Biochemist: A methionine on one of the target's helices meets both CDR1 and CDR3 of our nanobody. The target is a phage tail assembly protein from Endozoicomonadaceae, possibly just one domain of it.

Target: MVKGAEKITLAFPIEVDGTETDTLYLRRPKVRDLKLMDSFSGDVEKSIQLLAALCEIPPTSVEDMDTADFERCSKKVEGFMQSAGKTSGTSSRG

Starting nanobody: QVQLQESGGGLVQAGGSLRLSCAASGSVTSNHLRGWYRQAPGKQREFVAISTSGSTDYAGSVKGRFTISRDNAKNTVYLQMNSLEPEDTAVYYCNVFKGLFFYWGQGTQVTVSA

Structural biologist: The complexes are predicted, and every effect on binding is computed from those models rather than measured. Numbering runs sequentially along each chain, with no antibody scheme.

Biochemist: What does the first round, G99Y/F101S in CDR3, do?

Structural biologist: G99 grazes target L50, S74, V77, E78 and M81, while F101 rests against target F70 and S74. The pair is predicted to be damaging. No reliable pose emerges, and neither swap can be blamed separately.

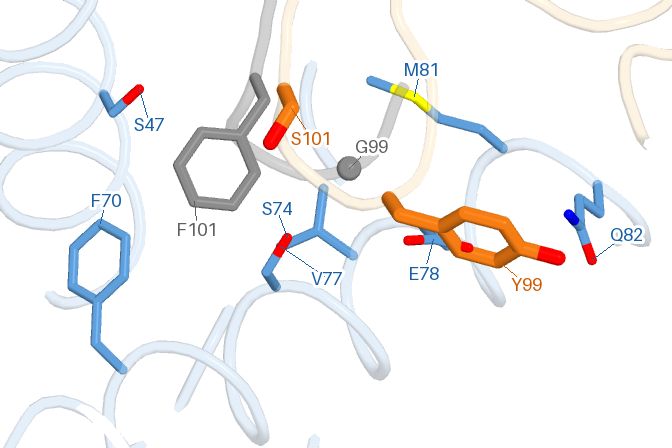
G99Y/F101S on the earlier pose near target F70, S74 and M81, with old side chains gray, new ones orange and target residues blue. Only one of the repeated predictions is pictured each time, with dashes for its possible hydrogen bonds; the discussion ignores those that don't recur across predictions.

Biochemist: And F101I alone?

Structural biologist: This replaces the ring lying on target F70 and S74, and predicted affinity falls. The isoleucine's placement is uncertain, but hydrophobicity alone seems insufficient here.

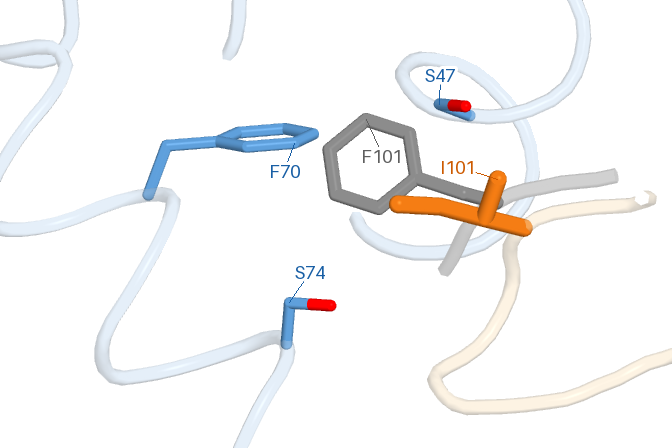
F101I on the earlier pose, with target S47, F70 and S74.

Biochemist: What about H32F, in CDR1?

Structural biologist: The histidine only brushes target M81. The swap is predicted to be tolerated, without displacing the starting design as the incumbent. F32 finds no lasting contact; binder I50 gains one with target V31 while binder K98 loses its salt bridge to target E78, perhaps an even trade.

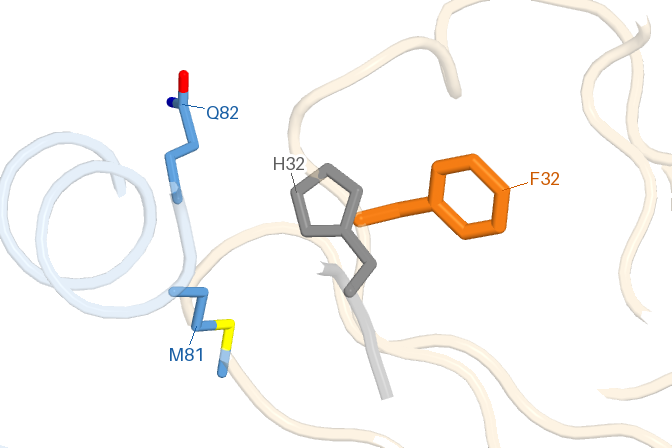
H32F beside target M81 and Q82.

Biochemist: How does G99R fare?

Structural biologist: The glycine lies close to the target helix bearing S74, V77 and E78. With arginine, predicted affinity is lower. The complex has no dependable arrangement, possibly because a long side chain lacks room there.

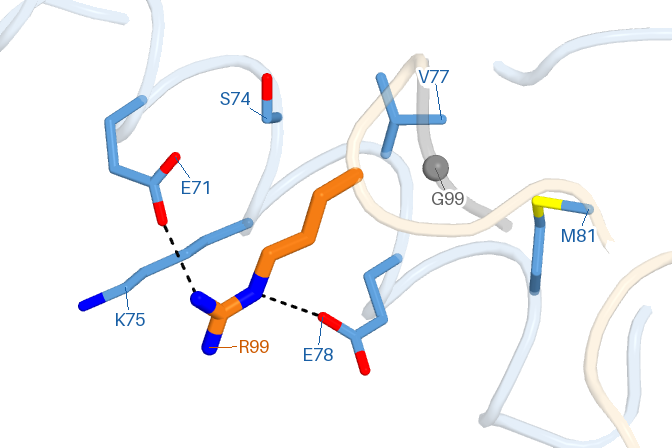
G99R with target E71, S74, V77 and E78.

Biochemist: What happens with L100A?

Structural biologist: This CDR3 leucine nestles among target L50, L51, F70, C73, S74 and V77, with backbone hydrogen bonds to S47 and S74. Alanine is predicted to diminish binding. Its contacts are unresolved, though a methyl group would presumably leave that greasy pocket underfilled.

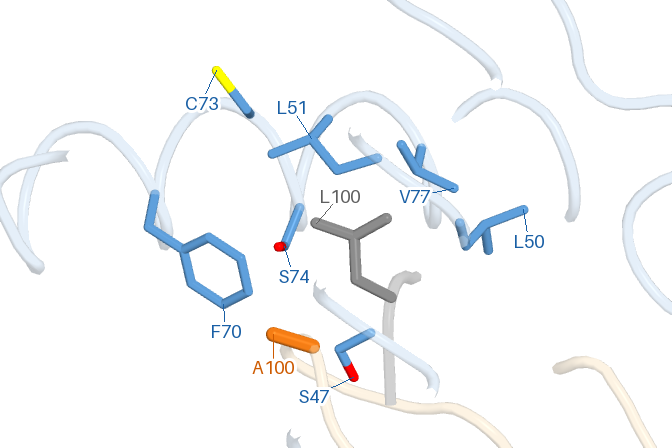
L100A amid target L50, L51, F70, C73 and V77.

Biochemist: And F101T?

Structural biologist: Again the contact with target F70 and S74 is at stake, and the variant is a poorer predicted binder. It has no convincing pose. Since isoleucine also loses, the flat aromatic face may be what matters.

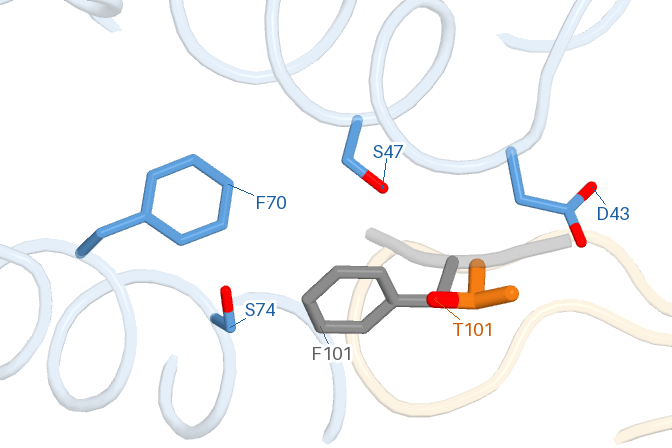
F101T near target D43, S47, F70 and S74.

Biochemist: What does L100E do?

Structural biologist: It puts a carboxylate where leucine meets target L50, F70 and their neighbours. Predicted affinity falls. The model cannot settle on a placement, and burying a charge among those side chains would probably be costly.

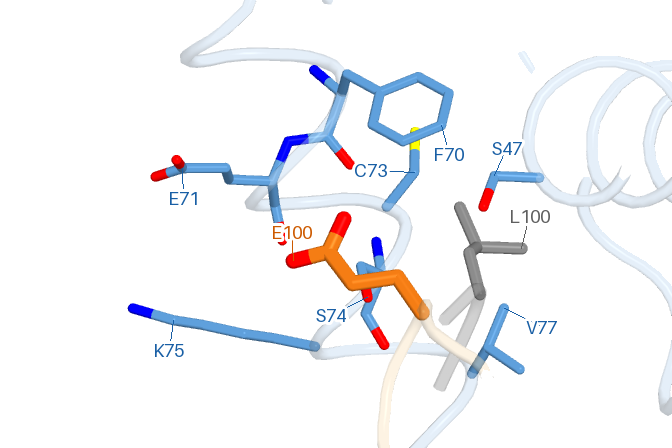
L100E on the earlier pose, with target F70, C73, S74 and V77.

Biochemist: Back in CDR1, what about H32M?

Structural biologist: Replacing the histidine that skims target M81 leaves predicted affinity about level, so the incumbent stays. Methionine just reaches target E78, while binder N31 loses its packing against target M81, and binder F97 against target L50. So light a touch probably adds little.

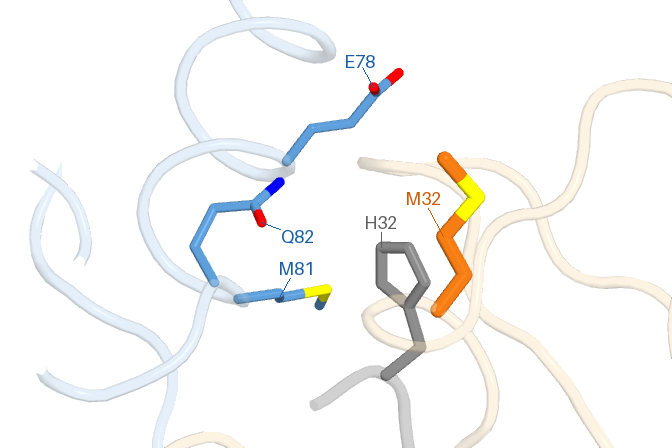
H32M alongside target E78, M81 and Q82.

Biochemist: And D57E, in CDR2?

Structural biologist: D57 forms a salt bridge with target K35. Glutamate is predicted to be tolerated, though it is not adopted. It keeps the bridge and also leans on that lysine, suggesting that either length of acid serves.

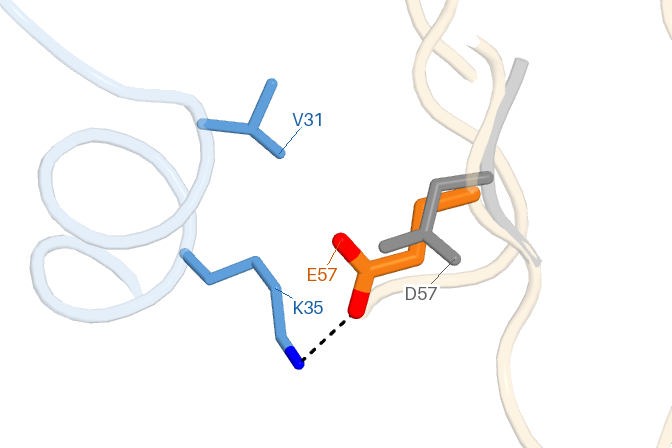
D57E with target V31 and K35, the old binder laid onto the new pose.

Biochemist: How about S27N/L100Q?

Structural biologist: S27, in CDR1, has no stable target contact, whereas L100 occupies the hydrophobic pocket. Together the swaps are predicted to be damaging, and no trustworthy pose results. A polar amide in the pocket is the likelier cause, but it is not isolated.

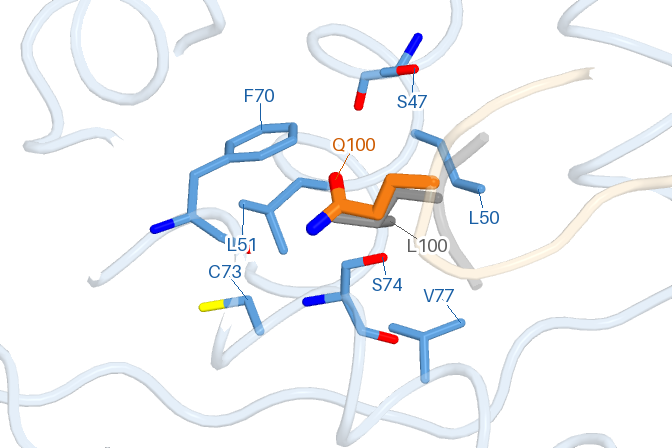
L100Q on the earlier pose, among target L50, L51, F70 and V77.

Biochemist: What of F97Q/L100M, both in CDR3?

Structural biologist: F97 lies against target L34, L50 and M81, and L100 shares L50 with it. Predicted affinity is lower, with the new contacts undefined. Losing the ring, reshaping the pocket residue, or both could be responsible.

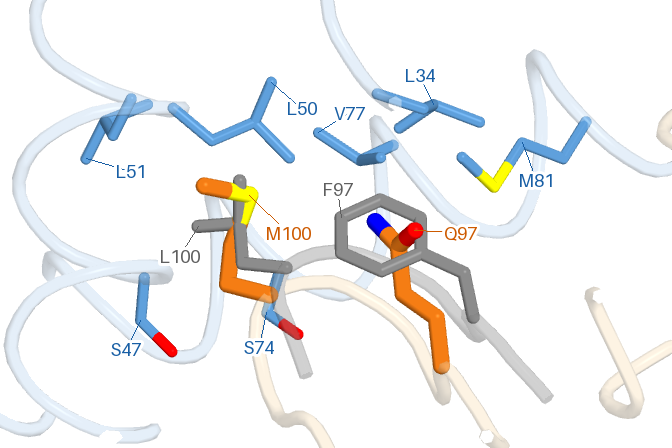
F97Q/L100M with target L34, L50, V77 and M81.

Biochemist: What comes of H32F/L33P?

Structural biologist: In CDR1, H32 grazes target M81 and L33 sits against target L34. Predicted affinity rises sharply, and this becomes the incumbent. F32 now presses on target E78, M81 and Q82, and P33 on L34 and M81, although binder N31 loses its packing with target M81, and binder F97 with target L50. H32F alone changes little, so proline may shape the loop to present the ring. Without L33P alone, its own share is unknown.

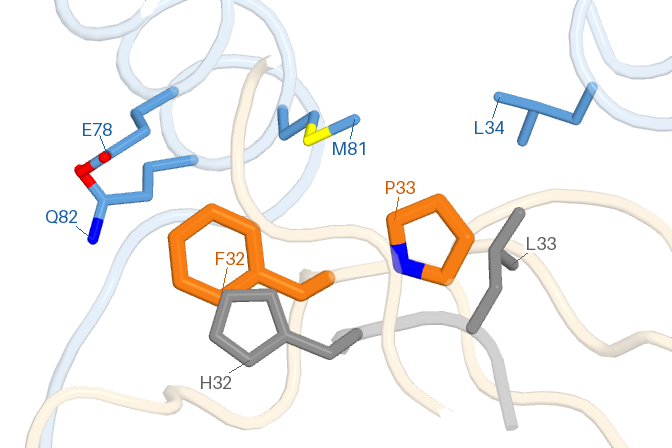
H32F/L33P beside target L34, E78, M81 and Q82.

Biochemist: On that background, what does F97W do?

Structural biologist: F97 now packs against only target L34. Tryptophan is predicted to be advantageous and is carried forward. It spans target L34, M37 and L50, while binder F102 gives up M37. The larger ring probably covers this nonpolar patch more fully.

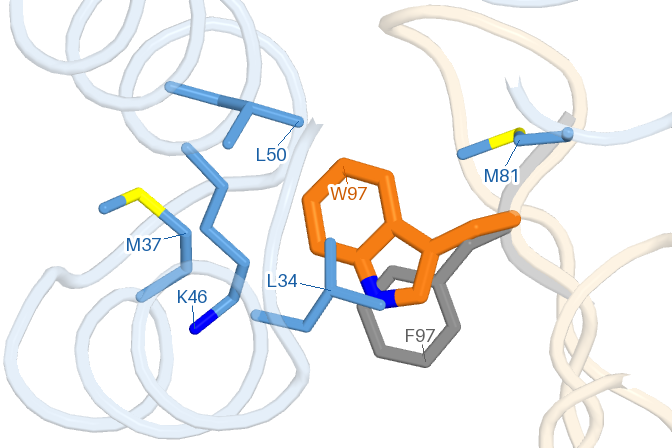
F97W with target L34, M37, K46 and L50.

Biochemist: And G99K?

Structural biologist: The glycine still skirts target L50, S74, V77, E78 and M81. Lysine makes a much poorer predicted binder, with no well-defined pose. As with arginine, crowding is a plausible reason.

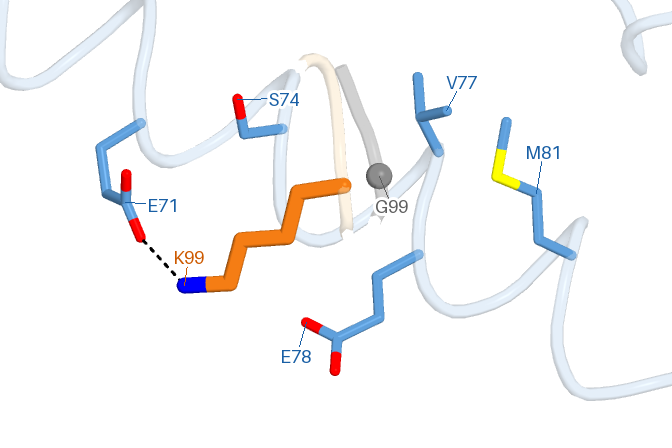
G99K near target E71, S74, V77 and E78.

Biochemist: What about F102L, in CDR3?

Structural biologist: In the incumbent, F102 rests on target D43 and K46. Leucine is predicted to boost binding greatly, giving a new incumbent. It hardly touches either residue, so the contacts don't explain the gain. Conceivably a smaller side chain accommodates binder W97 better.

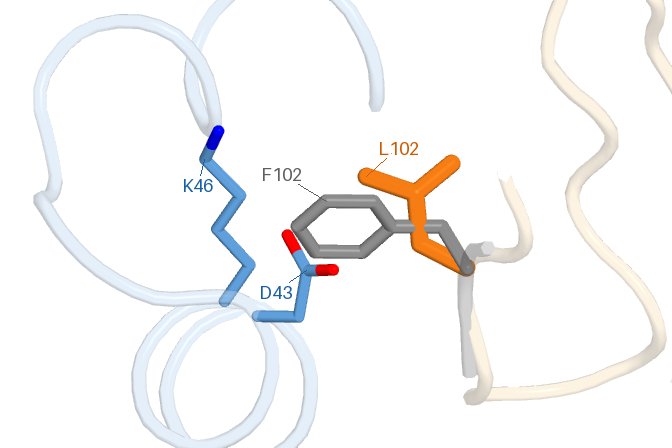
F102L beside target D43 and K46.

Biochemist: With L102 in place, how does G99K fare?

Structural biologist: The glycine has the same glancing contacts, and predicted affinity falls steeply. This time lysine forms a salt bridge with target E71 and lies along S74 and E78, and binder F101 gains target S47. However, binder F32, K98 and L100 lose packing against target Q82, E78 and C73, respectively. The added bulk probably unseats these residues, outweighing the new bridge.

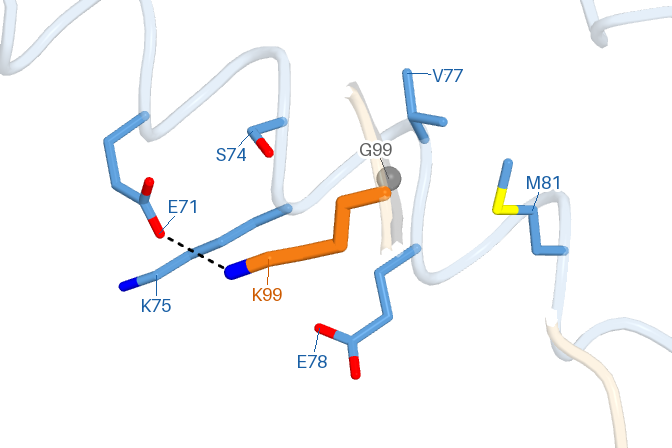
G99K with target E71, S74, K75 and E78.

Biochemist: Which design is best overall?

Structural biologist: The one carrying H32F/L33P/F97W/F102L. Its predicted affinity is far higher than the starting design's, and its interface is modelled with confidence.

Final nanobody: QVQLQESGGGLVQAGGSLRLSCAASGSVTSNFPRGWYRQAPGKQREFVAISTSGSTDYAGSVKGRFTISRDNAKNTVYLQMNSLEPEDTAVYYCNVWKGLFLYWGQGTQVTVSA

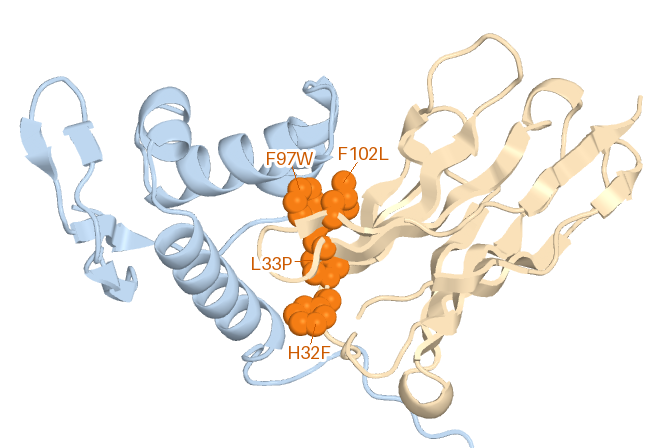
The whole final complex, with the target pale blue, the binder pale orange and the side chains of H32F/L33P/F97W/F102L as orange spheres.

Biochemist: So what does this target want from a binder?

Structural biologist: The predictions favor nonpolar side chains fitted closely to its helices. In CDR3, that means leucine at 100 in the pocket around target L50, F70 and V77, phenylalanine at 101 against target F70, and tryptophan at 97 across target L34, M37 and L50. Alongside that tryptophan, leucine is preferred to phenylalanine at 102. In CDR1, they favor F32 and P33 together over target M81.

Polar contacts border this core. Binder Y37 and W104 hydrogen-bond to target D38 and D43, respectively, and binder N31 to the backbone of target Q82, while either acid at binder 57 pairs with target K35.

The models argue against shrinking or charging binder L100, or trading the ring of F101 for a smaller branched side chain. They also favor keeping glycine at binder 99 and avoiding long side chains there, even one that offers a salt bridge.